The target is a bacterial nucleotidyltransferase domain-containing protein.

Target sequence (residues named without a prefix): MKTYLEKVKERRKVVCHMLRTDLKNEAQWLVQLLNAEGFEFKRVYLFGSVTNGKSLSAWSDIDLAIEGLEDAMFYKAYACLLKNSNFSVDLKPFEGLEGSSKEKIIREGWIIYEKE

Starting antibody Fv (heavy chain H: and light chain L:, each numbered sequentially): VH: QVQLVQSGGEVKKPGASVKVSCKASGYLFNYYAVSWVRQAPGQGLEWMGWILPVSSKTNYEQKFQGRVTMTTDTSTGTAYMELRSLTSDDTAVYYCAREYDDFDSDDYVPLMDVWGQGTTVTVSS VL: DIQLTQSPDSLAVSLGERATINCKSSQSLYDEEDGYDPLAWYQQKPGQPPKLLIYWAKTRASGVPDRFSGSGSGTDFTLTISSLQAEDVAVYYCQQYELDSETFGGGTKVDIK

Computed backbone of the complex, before any changes:
Amino acid sequence: MKTYLEKVKERRKVVCHMLRTDLKNEAQWLVQLLNAEGFEFKRVYLFGSVTNGKSLSAWSDIDLAIEGLEDAMFYKAYACLLKNSNFSVDLKPFEGLEGSSKEKIIREGWIIYEKE
Amino acid sequence: QVQLVQSGGEVKKPGASVKVSCKASGYLFNYYAVSWVRQAPGQGLEWMGWILPVSSKTNYEQKFQGRVTMTTDTSTGTAYMELRSLTSDDTAVYYCAREYDDFDSDDYVPLMDVWGQGTTVTVSS
Amino acid sequence: DIQLTQSPDSLAVSLGERATINCKSSQSLYDEEDGYDPLAWYQQKPGQPPKLLIYWAKTRASGVPDRFSGSGSGTDFTLTISSLQAEDVAVYYCQQYELDSETFGGGTKVDIK
């Protein structure tokens, strides 16, 4: 017979798994949206709590690093994401990150878009 | 702000069905269960069951199994409770409530922190 | 099924005095493995939905005044209002909560004497 806390943990596992899937799908859709709006970029990484195996919360961000986007277009791309995302989103320019942050994103992140 | 807004009151004849809606706003609807609780006139609270929108998993109180169906529409953030084969004993105020769970915390908090305003269902011959 | 029996059915208390409400479970709620009692207390005023006061038998919900406290374990639980205020006139319900089955007590009406 399962205890009350065991039942709660099982429900939390289902919720966290589905939330992680939904965040990944939203991130991919947002990148497709940026392409549809005419933004040009080379690569997008999804990183942070979605990719690192830690527990997620209702407050979890979609953390994106974008490579190859012209600096002048960054604010417009970010505004497009903020206007359209159903989840909290944080966009970073990959080229502007310090080396240790880049290394972590490459090691732990997922490439969700790459221009051929 | 977190809010649950329910559909308006209904008058039904015995043997009919009723479907009550509960529109959620201000939180991530899919990831928190919705409980349904009723209260007959002058009586206490009676838990009917819950649904978890993200999975559509339901747990119904034994008394209602076979007569109740709980569903959600995740695109609109709306929960539904349908009760079939109504009798006069089903006359009550029906509440929806969010089951709060701080799932990034080691602590569990109790389940029903935000409630809808209630929907009065009257079953009379 | 777990039955929760509240006593008294109604209670009249002078302003500023202590109100004590009891809830007895037909079987122990204490989870020996995890060390807690899944018992809550709710306040319901006329024409309003219930409001959560206490969870884990003893923990106050956010925004609930210090005069409300919960105690007990296993089968016997108590809600105490240390100094009754006019706005505390309501019906109070205990609840045992599990994901598969939840039960409310029959309620205790609290009035000013």

Every structure and every effect on binding described here is a computational prediction, not a measurement.

## Variant 1

H:F103→V/H:Y108→F/L:L99→Y leaves predicted binding about level with the starting design, which remains the reference, the best design so far. H:F103 lies against R12, V15, L56 and S57, whereas the smaller valine only grazes S57 and W59. Meanwhile H:F108 reaches beyond V8 to K9 and R12, and L:Y99 forms a backbone hydrogen bond with Y4. Gains and losses may cancel.

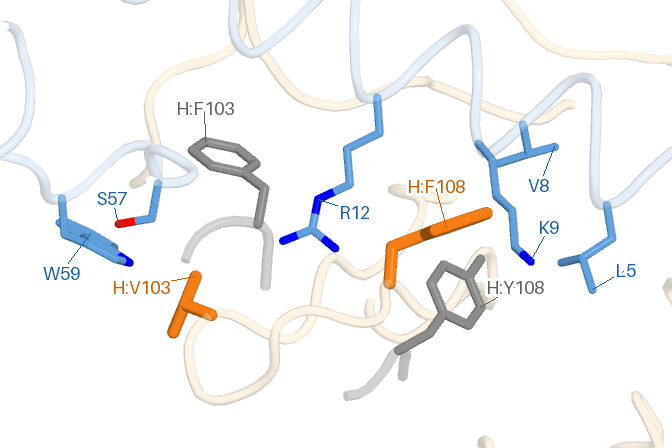
H:F103→V/H:Y108→F near V8, R12 and S57, with the old binder overlaid on the new pose, old side chains gray, new ones orange and target residues blue. Each close-up shows one of several predicted models, with close polar atoms joined by dashes; a bond that most other predictions lack is treated as absent in the text.

## Variant 2

With H:Y31→F/H:D101→L/L:L99→I, predicted binding is much weaker. In the reference, H:Y31 hydrogen-bonds to D22 and H:D101 forms a salt bridge with R12. Phenylalanine lacks the hydroxyl and leucine the charge, so lost polar pairing is a plausible cause. However, the variant cannot be placed reliably on the target, and no single substitution can be blamed.

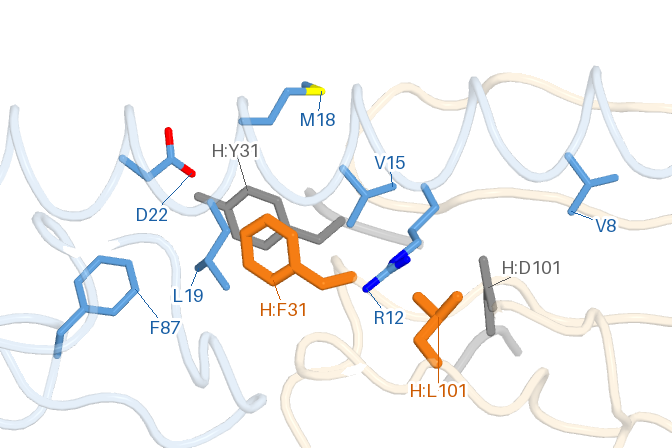
H:Y31→F/H:D101→L with R12, V15, L19, D22 and F87.

## Variant 3

H:L28→F/H:D101→T/H:L111→K makes little difference to predicted binding. H:F28 keeps A58 and F87 and adds W59, while H:111 has no lasting contact before or after. H:T101 still rests against R12 but cannot form the salt bridge. That bridge seems dispensable here, perhaps because new hydrogen bonds elsewhere, to Y4, K7 and S55, compensate.

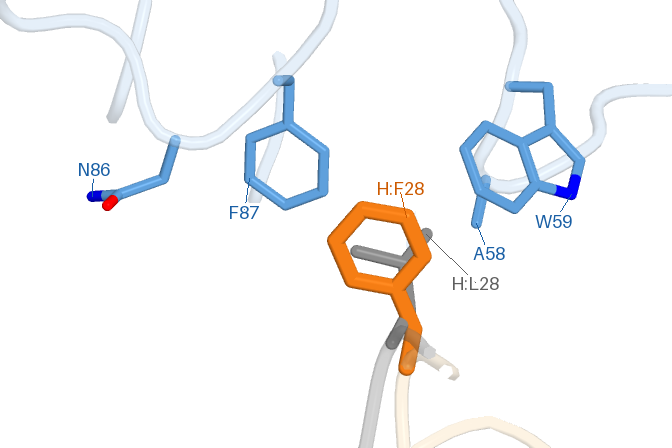
H:L28→F beside A58, W59, N86 and F87.

## Variant 4

Predicted binding is essentially unchanged by L:E98→S. The glutamate only brushes Y4, while the serine's backbone hydrogen-bonds to those of Y4 and L5. These bonds bring no evident benefit, a reminder that added contacts need not improve a design.

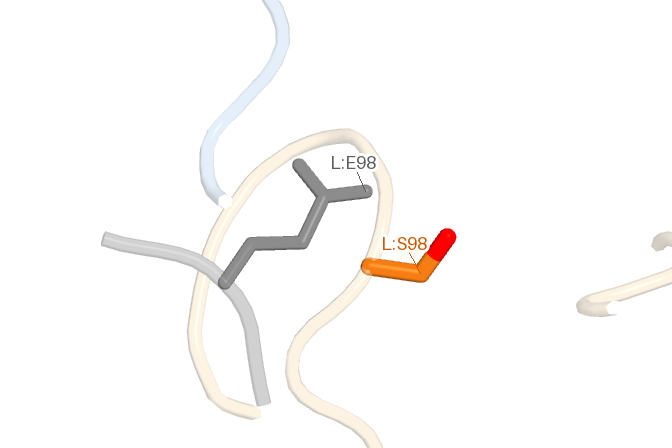
L:E98→S, with the old binder overlaid on the new pose.

## Variant 5

H:Y31→L/H:D104→V/L:Y36→A gives weaker predicted binding. H:L31 retains V15 and L19 but loses F87 and the hydrogen bond to D22. H:V104 gives up S57, and L:A36 lacks the ring that covered Y4 and L5. The binder shifts and picks up other contacts, including a salt bridge from H:D102 to R12, but these apparently do not make up for the losses.

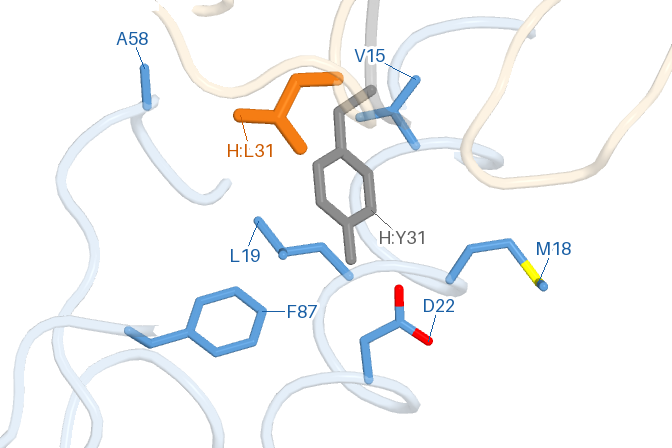
H:Y31→L among V15, L19, D22, A58 and F87.

## Variant 6

For H:L52→F/H:D102→L/L:L99→F, predicted binding is far weaker. H:L52 normally sits against R11 and V15, while the other two residues touch the target only lightly. A rigid ring might crowd H:52, or removing an acid near R12 might be costly, but the modelled complex is too uncertain to say.

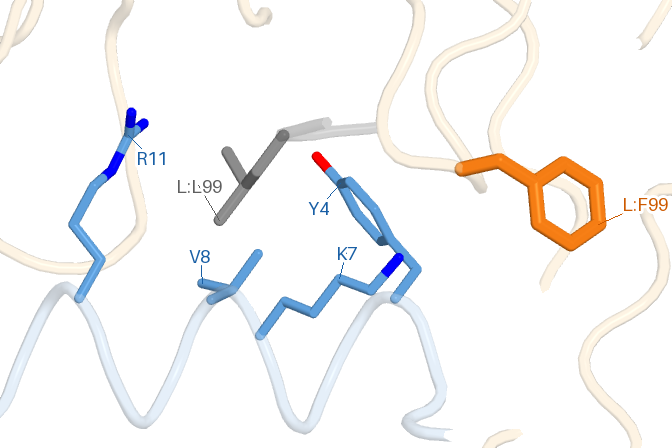
L:L99→F near Y4, K7, V8 and R11, with the variant overlaid on the reference pose.

## Variant 7

H:P110→V makes predicted binding stronger. The proline, in CDR-H3, has no stable contact with the target. Valine nestles against V8, and its backbone hydrogen-bonds to Y4. Proline lacks an amide hydrogen and restricts the main chain, so replacing it plausibly frees the loop to make this bond. Elsewhere, the H:F103 backbone gains a hydrogen bond to R12. Because this substitution comes alone, it earns the credit, and the variant becomes the reference.

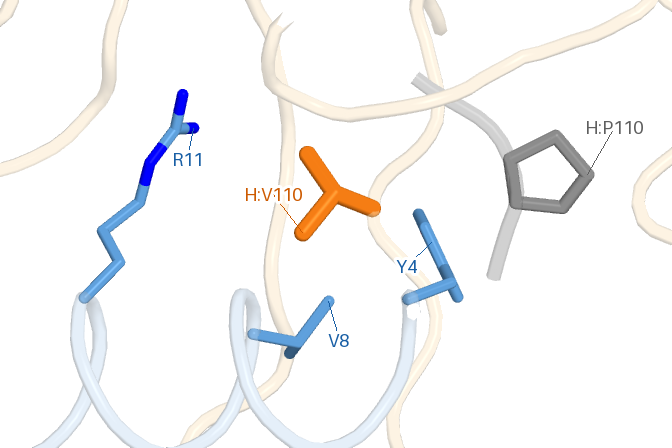
H:P110→V near Y4, V8 and R11, with the old binder overlaid on the new pose.

## Variant 8

After H:Y32→K/H:Y108→R/L:Y97→S, predicted binding is much weaker than the reference's. H:Y108 lies across V8, K9 and R12, and arginine there brings a positive charge close to R12. Backbone hydrogen bonds from H:F103 and H:S105 to R12, and from H:V110 to Y4, disappear. Repulsion may unsettle the loop, though L:S97 also surrenders most of the tyrosine's contact with Y4.

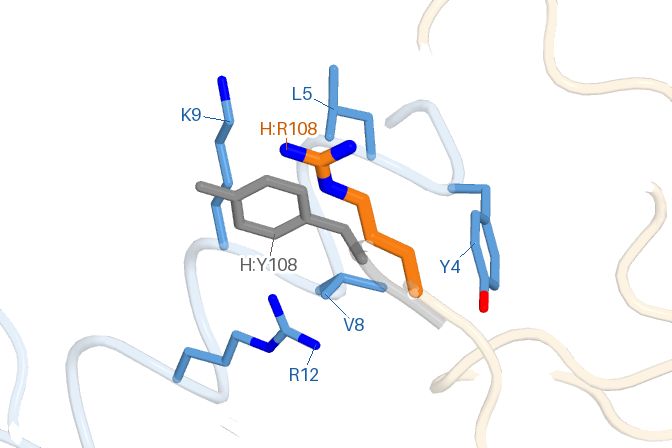
H:Y108→R with L5, V8, K9 and R12.

## Variant 9

L:Y36→L holds predicted binding steady. Tyrosine and leucine both lean on L5, suggesting that this position needs nonpolar surface more than an aromatic ring or a hydroxyl. The reference keeps its tyrosine.

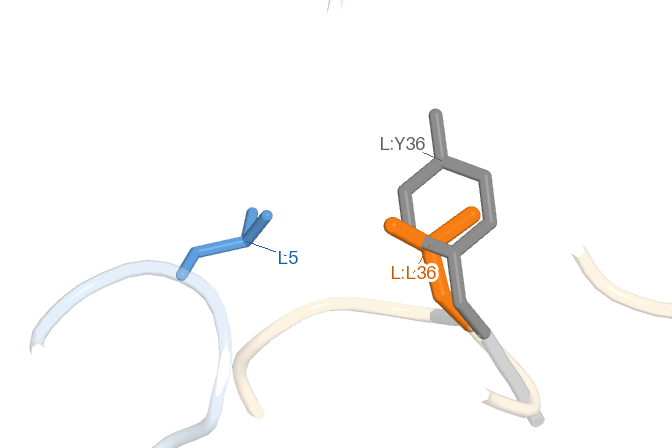
L:Y36→L next to L5.

## Variant 10

With H:V54→I/H:F103→W/L:E33→P, predicted binding stays about the same. H:I54 meets M18 just as valine does. H:W103 preserves the V15 contact and the backbone bond to R12, and spreads onto L19, L56, S57 and A58. L:P33 removes a negative charge near E6 and touches T3. These changes look favorable, and the contacts do not explain why there is no gain.

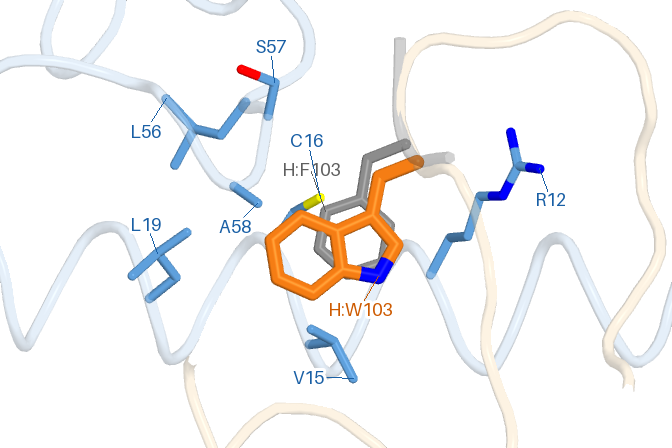
H:F103→W among R12, V15, L19, L56, S57 and A58.

## Variant 11

H:A33→G/H:S55→A/H:D102→E yields stronger predicted binding. Locally, little changes: H:G33 still skims R11, H:A55 just reaches M18, and H:E102 keeps the backbone bond to R12. The new packing appears at neighbors, with H:Y31 against D22, H:L52 against R11 and H:V54 against V15. Smaller side chains may let these loops settle onto the target helix, although no substitution is tested alone. All three pass into the new reference.

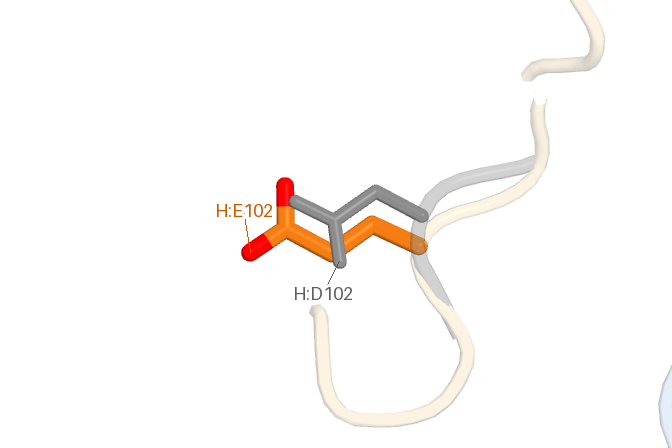
The H:D102→E substitution in close-up.

## Variant 12

H:G26→F/H:F103→E/H:Y108→V leaves predicted binding far weaker. H:F103 contacts R12, V15, C16 and S57, but glutamate retains only S57 and loses the backbone bond to R12. A carboxylate probably suits this partly nonpolar site poorly, even with arginine nearby. H:F26 finds no stable partner and H:V108 still reaches V8 and R12, though either could contribute to the loss.

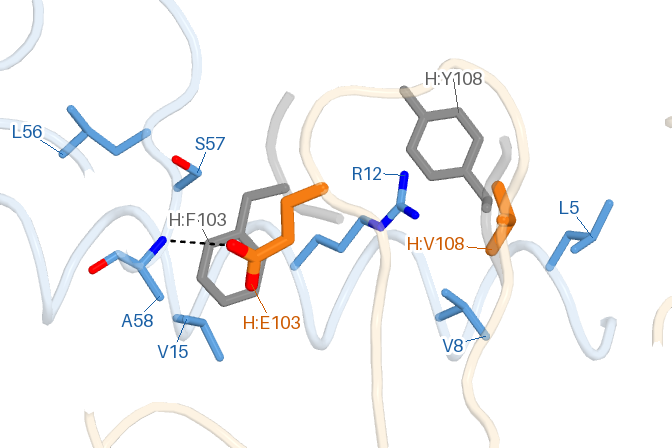
H:F103→E/H:Y108→V with L5, V8, R12, V15 and S57.

## Variant 13

With H:L28→P/H:F103→L/H:Y108→I, predicted binding is stronger. H:P28 trades F87 for A58 and W59. H:L103 keeps V15 and both the packing and backbone bond with R12, and also reaches L56. H:I108 covers L5, V8 and K9. Aliphatic side chains thus appear able to replace both CDR-H3 rings, though the gain belongs to the set as a whole. This variant is now the reference.

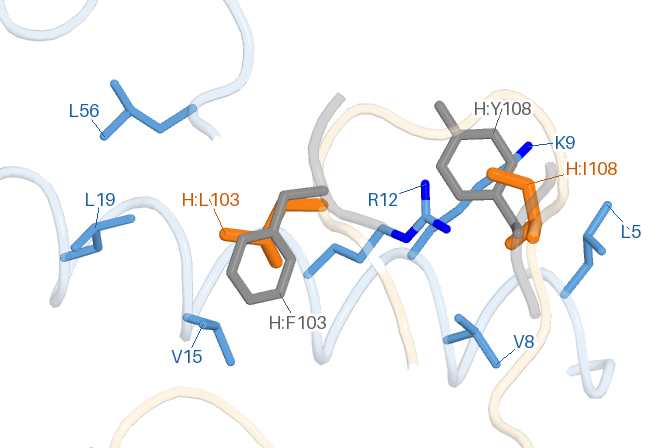
H:F103→L/H:Y108→I with L5, V8, K9, R12, V15 and L56.

## Variant 14

H:Y27→F/H:V110→L/L:Y36→D results in weaker predicted binding. H:F27 still meets W59, and H:L110 keeps the Y4 bond and V8 contact while adding R11. L:D36, however, loses L5. Since leucine is tolerated at L:36 and alanine also accompanies a decline, lost nonpolar cover is a reasonable suspect. H:L103 also stops packing against R12, so changes in CDR-H3 may share the blame.

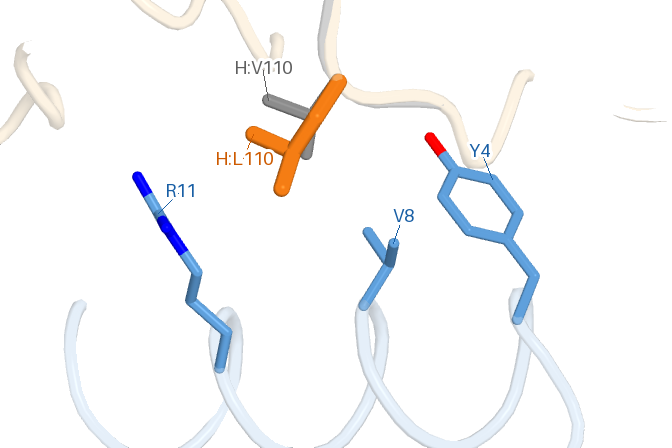
H:V110→L beside Y4, V8 and R11.

## Variant 15

For H:E99→W/H:E102→Y/H:L103→K, predicted binding is much weaker. H:W99 touches R11 but cannot replace the salt bridge. H:Y102 and H:K103 disengage from the target, and their backbone bonds to R12 vanish along with that of H:S105. Removing two acids and adding a lysine probably makes the loop a poor match for this positively charged helix.

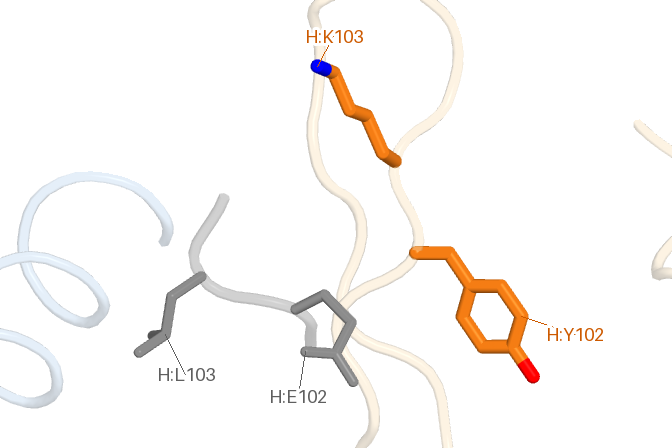
H:E102→Y/H:L103→K, with the old binder overlaid on the new pose.

## The final design

Variant 13 is the best overall, with a confidently modelled interface and predicted binding far stronger than the start's. It carries H:L28→P/H:A33→G/H:S55→A/H:D102→E/H:F103→L/H:Y108→I/H:P110→V and an unchanged light chain.

Final sequence: VH: QVQLVQSGGEVKKPGASVKVSCKASGYPFNYYGVSWVRQAPGQGLEWMGWILPVASKTNYEQKFQGRVTMTTDTSTGTAYMELRSLTSDDTAVYYCAREYDELDSDDIVVLMDVWGQGTTVTVSS VL: DIQLTQSPDSLAVSLGERATINCKSSQSLYDEEDGYDPLAWYQQKPGQPPKLLIYWAKTRASGVPDRFSGSGSGTDFTLTISSLQAEDVAVYYCQQYELDSETFGGGTKVDIK

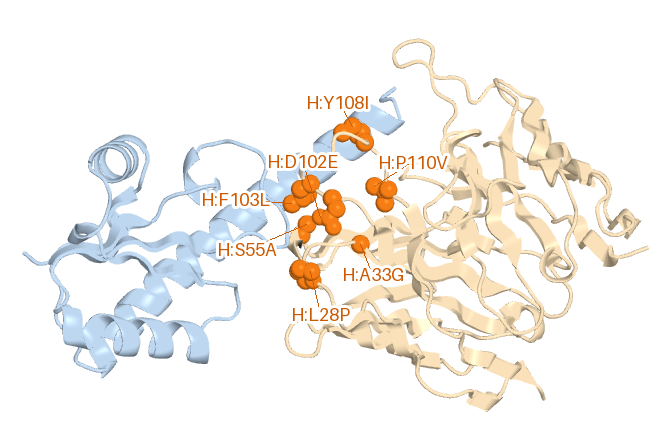
The final complex, with the target pale blue, the binder pale orange and side chains that differ from the start as orange spheres.

## What this target wants

The predictions favor an acidic CDR-H3 laid along the helix bearing R11 and R12. H:E99 pairs with R11 and H:D101 with R12, though threonine is tolerated at H:101 in one combination. The backbones of H:102, H:103, H:105 and H:107 also hold R12. The clearest single lesson is valine in place of proline at H:110, meeting Y4 and V8.

Around this core, they favor nonpolar side chains: leucine at H:103 against V15 and L56, isoleucine at H:108 over L5 and V8, and tyrosine or leucine at L:36 on L5. The best design also retains H:Y31 against V15, L19 and D22, H:L52 and H:V54 on V15, L:Y97 on Y4, and L:D100 paired with K7, with small residues at H:33 and H:55.

They argue against charge at H:103, added positive charge near R12, and small or acidic residues at L:36. Replacing H:Y31, or swapping CDR-H3 acids for bulky hydrophobic residues, also accompanies weaker predicted binding. Each of these warnings rests on combined substitutions, so none is established on its own.